The target is a TfoX/Sxy family protein from Microbulbifer, or possibly one domain of it. The site spans strands and loops that mix methionines and aromatic rings with many positively charged side chains.

Target sequence: MSSEEELLSRVRKAFSQVPNVTERRMFGSMGFLVNGNLCIGCRPERIMCRIDPELHDKAIAQNGCRTVVMRGHEYRGWVYVDADSVRTQHSLKRWIDQALSYVESLPPKER

The binder is an antibody Fv, starting from: VH: EVQLVESGGGLVQPGGSLRLSCAASGFTISDVIMSWVRQAPGKGLEWVASISLYLDVTDYADSVKGRFTISADTSKNTAYLQMNSLRAEDTAVYYCARETYGRSALDLWGQGTLVTVSS VL: DIQMTQSPSSLSASVGDRVTITCRASQDVRYYLAWYQQKPGKAPKLLIYSVTTLQSGVPSRFSGSGSGTDFTLTISSLQPEDFATYYCQQSKSRTLTFGQGTKVEIK

In silico complex, binder last:
């Protein structure tokens, strides 16, 4: 089983009891959308978490967590967490739950 | 076959509105960043707008900010450019183009649709 | 916005010639630099991304070099199908910008 399949399988397991989740390919990742809002993006080497922007600085102070950067722009409220930092299901679920807490507060999106 | 097809161009008066469509086939638009790039007659390329469904982000060139809106409908696999308050200088061929993850470049373009803004 | 300046604006060359086109950015764009080819009446086509990486299907006679603010596109042996306009483009910032273009004409 490849590293992508292992991490993806673990993310799926963490979402198994969450209502209104859909999976969709999103910019090279497998996206987990909650009520139509992207919550987690999964690749073999890391997950991307959408978190409360007010908690961003606290999140990136943790080892293996860094700001998402695209086209040289930092995206506050979006972090990458390295796969090596979420080796246990417990540690993975803590990050996913933080993202869920924020994303569930957002207005639902259609499709 | 992987392609992008623009439609919706035409002749419009200054101050008018027009909506362009970019239908994607052979890939899903949620997996890329979609962009509009325009080219005025005899001129170079000018980026207009981009949408990333991945980060829920839209970006606009200063020349169109507040007048143009980029959007997407994943169920139709189509991106749109709503153009309001059109000016003569908006006259151009409008291309849609995609950026695939890892390229940081526009790796697929449509053939373009002409927008003419004239009295 | 980051301004991209190409040199020359146009050039004339013969089949078989080595052609170089330069592109200068008004600020450091690191490796976020791409080259496109456009023929009359056609959409642009990606040639090179990340300064040096050839897009799939692009002939090996095309190459890119440079870093930071100064970049070069080279065609090692010009072919009849290479007569076109070439554009550089930065994607370092959220606002993409293109060079003004370099037209390569048959001598």

Numbering runs sequentially along each chain. Binder residues are labelled heavy or light, and unlabelled residues belong to the target. All structures and binding outcomes here are computed, not measured. Each variant is built on the incumbent, the best design so far, and compared with it.

## Light 32 in CDR-L1

If light Tyr32Phe were adopted, would it be worth keeping? No, predicted binding declines sharply. The tyrosine has no steady target contact, whereas phenylalanine packs against Arg71 and Gly72. Across the interface, however, heavy Ser30 and heavy Asp31 lose contacts with Arg24 and Arg25. Removing the hydroxyl may shift how the binder sits, though the contacts do not explain so large a drop.

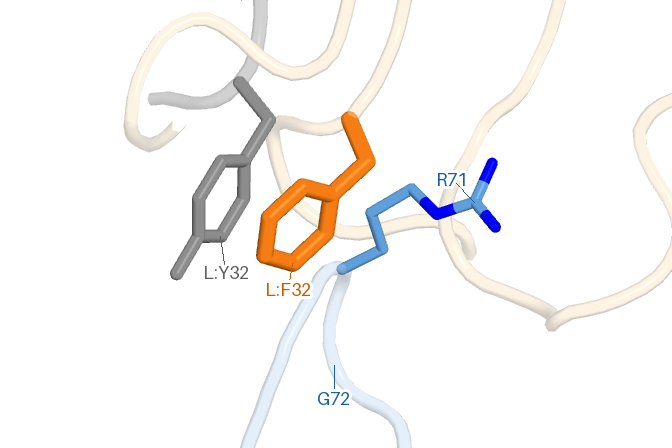
Light Tyr32Phe beside Arg71 and Gly72, with the old side chain gray, the new one orange and target residues blue. Dashes in these pictures mark polar contacts in a single prediction; only those that persist from model to model count as bonds in the text.

## Three phenylalanines

What would you expect from heavy Ser52Phe + heavy Tyr54Phe + light Tyr32Phe? Expect weaker binding. In CDR-H2, heavy Phe52 reaches Phe27 and Met70, where serine made no steady contact. Heavy Phe54 keeps the tyrosine's packing but cannot hydrogen-bond to Arg46. Light Phe32 again meets Arg71, and heavy Ser30 again loses contacts. The three effects cannot be separated here.

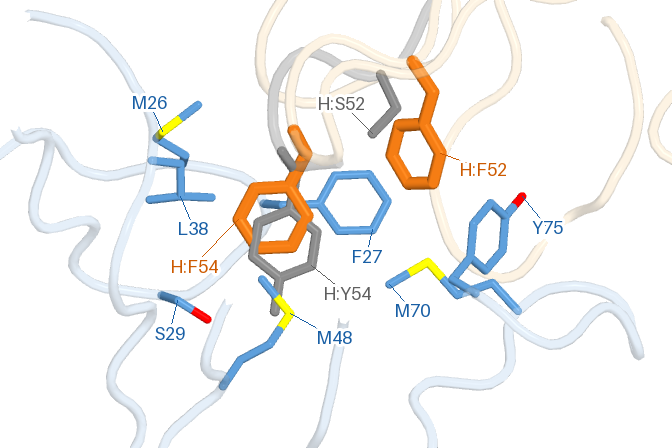
Heavy Tyr54Phe and heavy Ser52Phe near Met26, Phe27, Leu38, Met48 and Met70.

## Two aspartates and a tryptophan

Will heavy Ser50Asp + heavy Leu55Trp + light Lys92Asp let the binder engage more strongly? No, far less strongly, by prediction. In the incumbent, heavy Ser50 grazes Arg71, heavy Leu55 nestles among Met48, Met70, Tyr75 and Trp78, and light Lys92 shares a backbone hydrogen bond with Gly72. The variant cannot be placed reliably on the target, so its contacts are unknown. Tryptophan may overfill the leucine's space, but either aspartate could also be responsible.

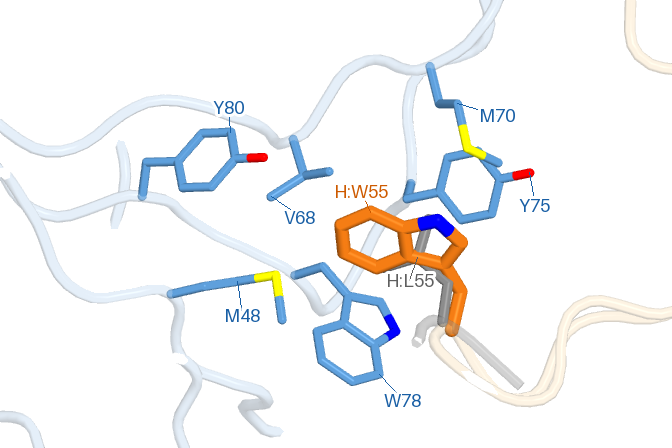
Heavy Leu55Trp among Met48, Met70, Tyr75 and Trp78.

## CDR-H2 with CDR-L3

Would swapping the incumbent for heavy Tyr54Leu + light Lys92Arg + light Leu96Phe improve our hit? No, the prediction is a major setback. Again the model settles on no dependable arrangement. Leucine removes the heavy-chain ring that lies against Met26, Phe27, Leu38, Met48 and Met70, while the light substitutions add bulk beside Gly72 and Arg71. Any of these might upset the fit.

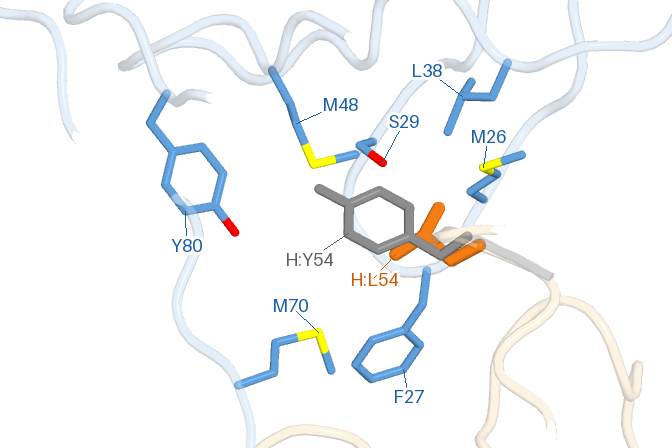
Heavy Tyr54Leu near Met26, Phe27, Leu38, Met48 and Met70.

## Both third loops

Would heavy Tyr101Glu + light Lys92Tyr + light Ser93Gly be worth keeping? Yes, predicted binding improves, and this variant becomes the incumbent. Heavy Glu101 still touches Phe27 and replaces packing on Arg43 with a salt bridge. Light Tyr92 rests on Gly72, trading away lysine's backbone hydrogen bond. Light Gly93 hydrogen-bonds to Arg71 through its backbone, where serine only brushed it. Heavy Ser104, light Tyr32 and light Ser91 also engage Arg71. Complementary charge and a more flexible loop plausibly help, but the credit belongs to the set.

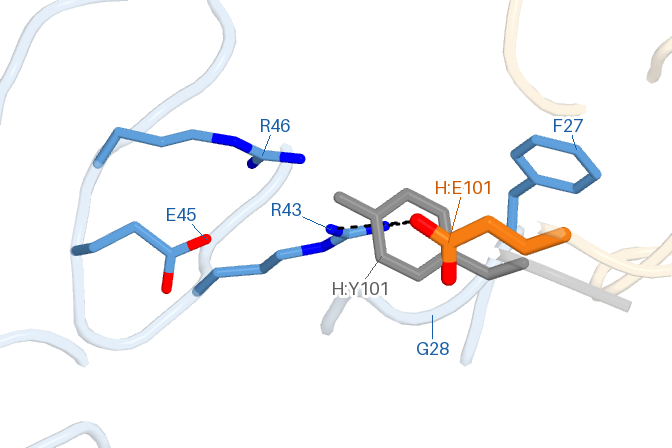
Heavy Tyr101Glu with Phe27, Gly28 and Arg43.

## Heavy 30 in CDR-H1

What would you expect if heavy Ser30Asp were applied? Expect stronger binding, and the substitution is carried forward. Serine hydrogen-bonds to the backbone at Arg25 and Phe27. Aspartate gives up those bonds in this model, stays against Met26 and forms a salt bridge with Arg111. A negative charge probably suits this arginine-rich edge.

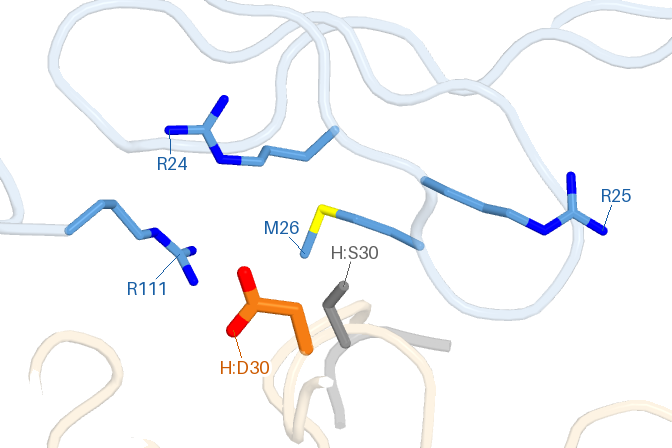
Heavy Ser30Asp near Arg24, Arg25, Met26 and Arg111.

## Heavy 30, 53 and 55

Will heavy Asp30Trp + heavy Leu53Val + heavy Leu55Ile strengthen engagement? No, modelled binding is much weaker. Heavy Trp30 spreads over Arg24, Met26, Leu33 and Leu38 but forfeits the salt bridge. Heavy Val53 loses the leucine's faint contact with Met26 and Arg111, and heavy Ile55 misses Met48. Heavy Ile33 and heavy Tyr54 also leave Phe27. The added hydrophobic surface apparently cannot offset these combined losses.

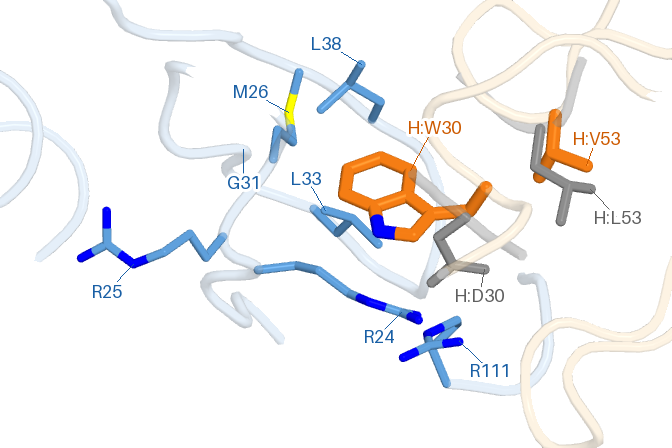
Heavy Asp30Trp and heavy Leu53Val near Arg24, Met26, Leu33, Leu38 and Arg111.

## Heavy 52 in CDR-H2

Would heavy Ser52Phe alone improve our hit? Yes, it is a predicted improvement and joins the incumbent. Serine has no steady partner, but the ring packs against Phe27 and Met70, taking over contacts from heavy Ile33, heavy Tyr54 and heavy Leu55. It seems to fill this nonpolar space better than they do. The earlier three-phenylalanine variant may therefore have suffered from its other substitutions, although its background also differed.

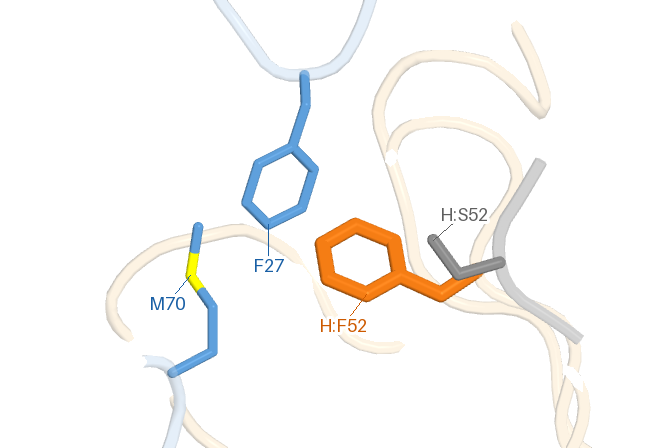
Heavy Ser52Phe with Phe27 and Met70.

## Light 94 in CDR-L3

If light Arg94Trp were adopted, would it be worth keeping? No, computed binding declines. Tryptophan preserves the packing and hydrogen bond with His73, but loses contact with Tyr75 and a backbone hydrogen bond to Arg71. Light Gly93 loses one of its bonds to Arg71 too. The rigid ring may distort a loop that the flexible arginine accommodates.

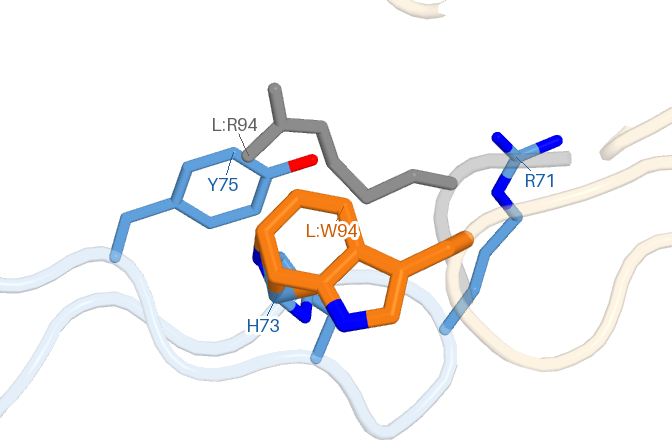
Light Arg94Trp near Arg71, His73 and Tyr75.

## Heavy 33 with light 31 and 93

What would you expect from heavy Ile33Val + light Tyr31Arg + light Gly93Ser? Expect much weaker binding. The first two positions make no steady target contact before or after. Light Ser93 loses glycine's hydrogen bonds to Arg71 and merely skims His73. Glycine may allow a backbone shape that serine resists, though indirect effects of the other substitutions remain possible.

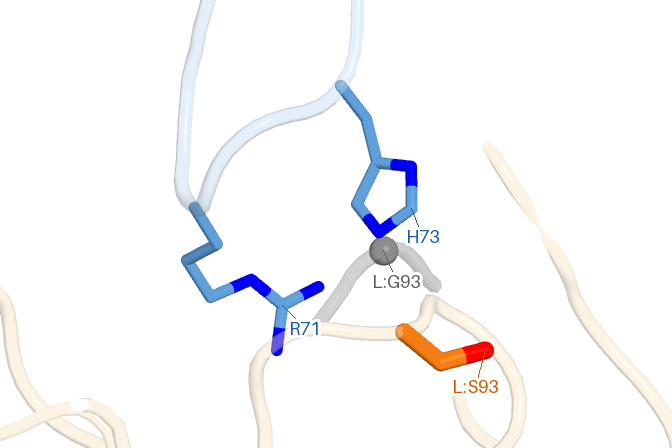
Light Gly93Ser beside Arg71 and His73.

## Heavy 54 in CDR-H2

Will heavy Tyr54Val let the binder engage more strongly? No, the model predicts a steep loss. Tyrosine at this stage packs against Met26, Phe27, Ser29, Leu38 and Met48 and hydrogen-bonds to Ser29. Valine reaches only Phe27. Being hydrophobic is seemingly not enough: every variant that replaces this tyrosine fares worse, suggesting that both its reach and its hydroxyl may matter, though only valine is tried alone.

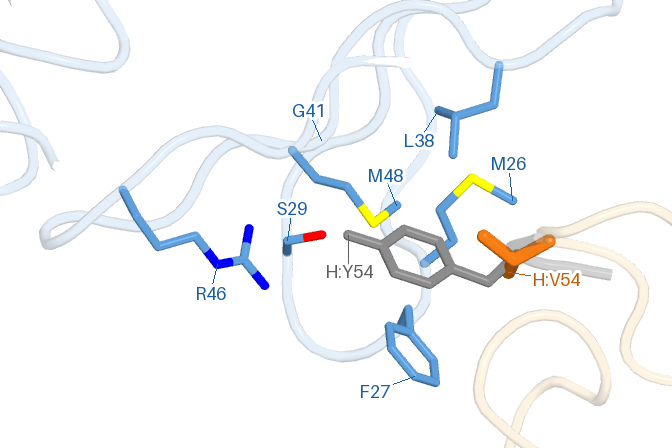
Heavy Tyr54Val near Met26, Phe27, Ser29, Leu38 and Met48.

## Heavy 99 in CDR-H3

Would swapping the incumbent for heavy Glu99Val improve our hit? No, it is a lateral change in predicted binding, and glutamate stays. The salt bridge with Arg71 disappears, and valine finds no steady partner. Meanwhile, heavy Tyr54 and heavy Leu55 regain Met70, and light Tyr92 meets Arg71. Either this packing compensates, or the bridge contributes little once the cost of shedding water is paid.

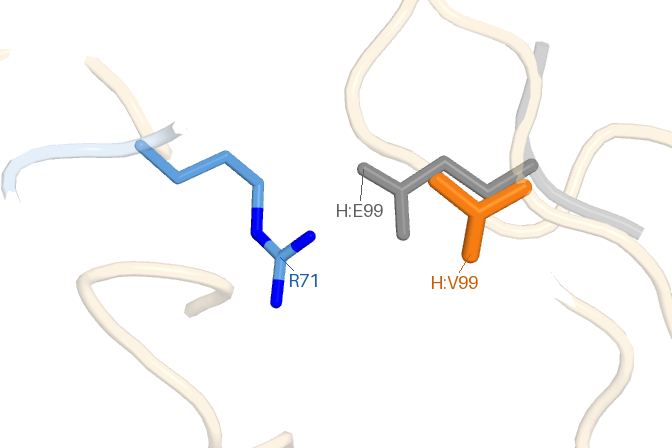
Heavy Glu99Val beside Arg71.

## Light 91 in CDR-L3

Would light Ser91Arg be worth keeping? Not especially; predicted binding barely changes, so serine remains. Arginine still packs against Arg71 but loses the backbone hydrogen bond and brings two positive charges together. The salt bridge from heavy Glu99 also breaks. New packing by heavy Leu55 and light Tyr92 may offset this, but the contacts do not fully explain the tolerance.

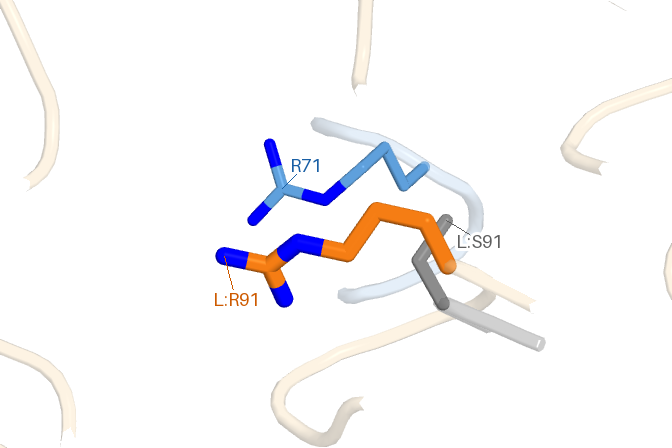
Light Ser91Arg beside Arg71.

## Heavy 31 in CDR-H1

What would you expect if heavy Asp31Pro were applied? Expect far weaker binding. Aspartate hydrogen-bonds to the backbone of Phe27 and Gly28, whereas proline only packs on Phe27. Neighbouring heavy Asp30 also loses its backbone bond to Phe27. Proline has no polar side chain or backbone NH and stiffens the loop, so it probably disrupts this whole pairing.

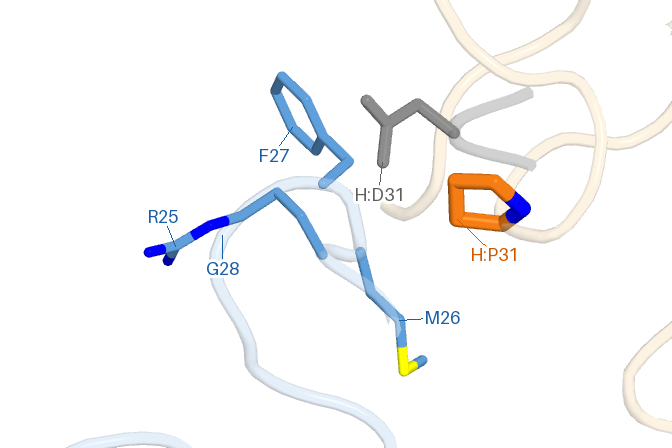
Heavy Asp31Pro near Arg25, Met26, Phe27 and Gly28.

## Another ring at light 32

Will light Tyr32His let the binder engage more strongly? No, about as strongly in the model, and tyrosine is retained. Both rings pack against Arg71, which gains contact with light Tyr92 and loses heavy Ser104. Histidine keeps a polar group that phenylalanine lacks, which might explain their different outcomes, although phenylalanine was tried on the starting design.

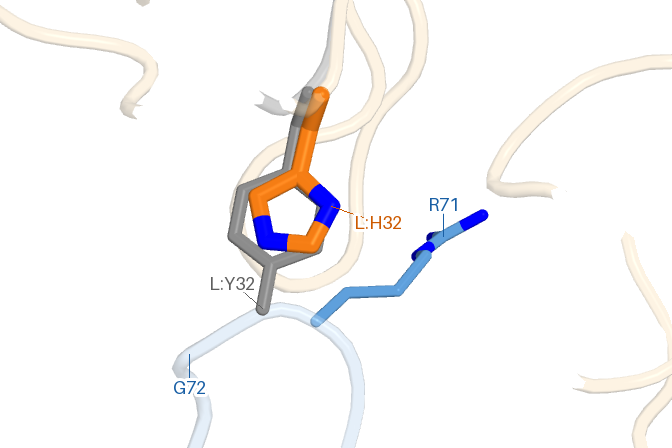
Light Tyr32His beside Arg71 and Gly72.

## What the target asks of a binder

The best design carries heavy Ser30Asp + heavy Ser52Phe + heavy Tyr101Glu + light Lys92Tyr + light Ser93Gly. It has a confidently modelled interface and is predicted to bind far better than the start.

Its sequence is: VH: EVQLVESGGGLVQPGGSLRLSCAASGFTIDDVIMSWVRQAPGKGLEWVASIFLYLDVTDYADSVKGRFTISADTSKNTAYLQMNSLRAEDTAVYYCARETEGRSALDLWGQGTLVTVSS VL: DIQMTQSPSSLSASVGDRVTITCRASQDVRYYLAWYQQKPGKAPKLLIYSVTTLQSGVPSRFSGSGSGTDFTLTISSLQPEDFATYYCQQSYGRTLTFGQGTKVEIK

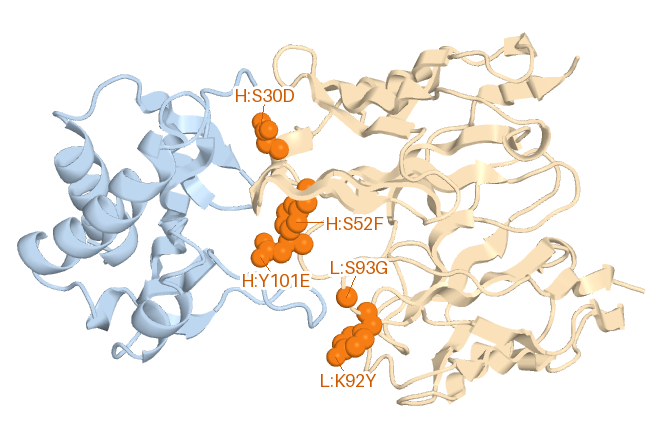
The final complex, with the target pale blue, the binder pale orange and side chains that differ from the start as orange spheres.

The predictions favor an aromatic centre: phenylalanine at heavy 52 against Phe27 and Met70, and tyrosine at heavy 54 reaching Met26, Leu38, Met48 and Ser29. Beside them, heavy Leu55 covers Met48, Tyr75 and Trp78, though it is never varied alone.

Around that centre, they favor acidic side chains. Heavy Asp30 pairs with an arginine, Arg24 in the final model, and heavy Asp31 holds the backbone of Phe27 and Gly28. Heavy Glu101, introduced in a group, meets Arg43, while the untested heavy Asp56 bridges to Arg50 and Lys109.

Along the loop from Arg71 to His73, shape appears to count for more than charge pairing. The models favor light Tyr92 and light Gly93 as part of their set, arginine at light 94 and a polar ring at light 32, while heavy 99 and light 91 each tolerate the substitution tried. They argue against a small side chain at heavy 54, proline at heavy 31, tryptophan at light 94 and phenylalanine at light 32.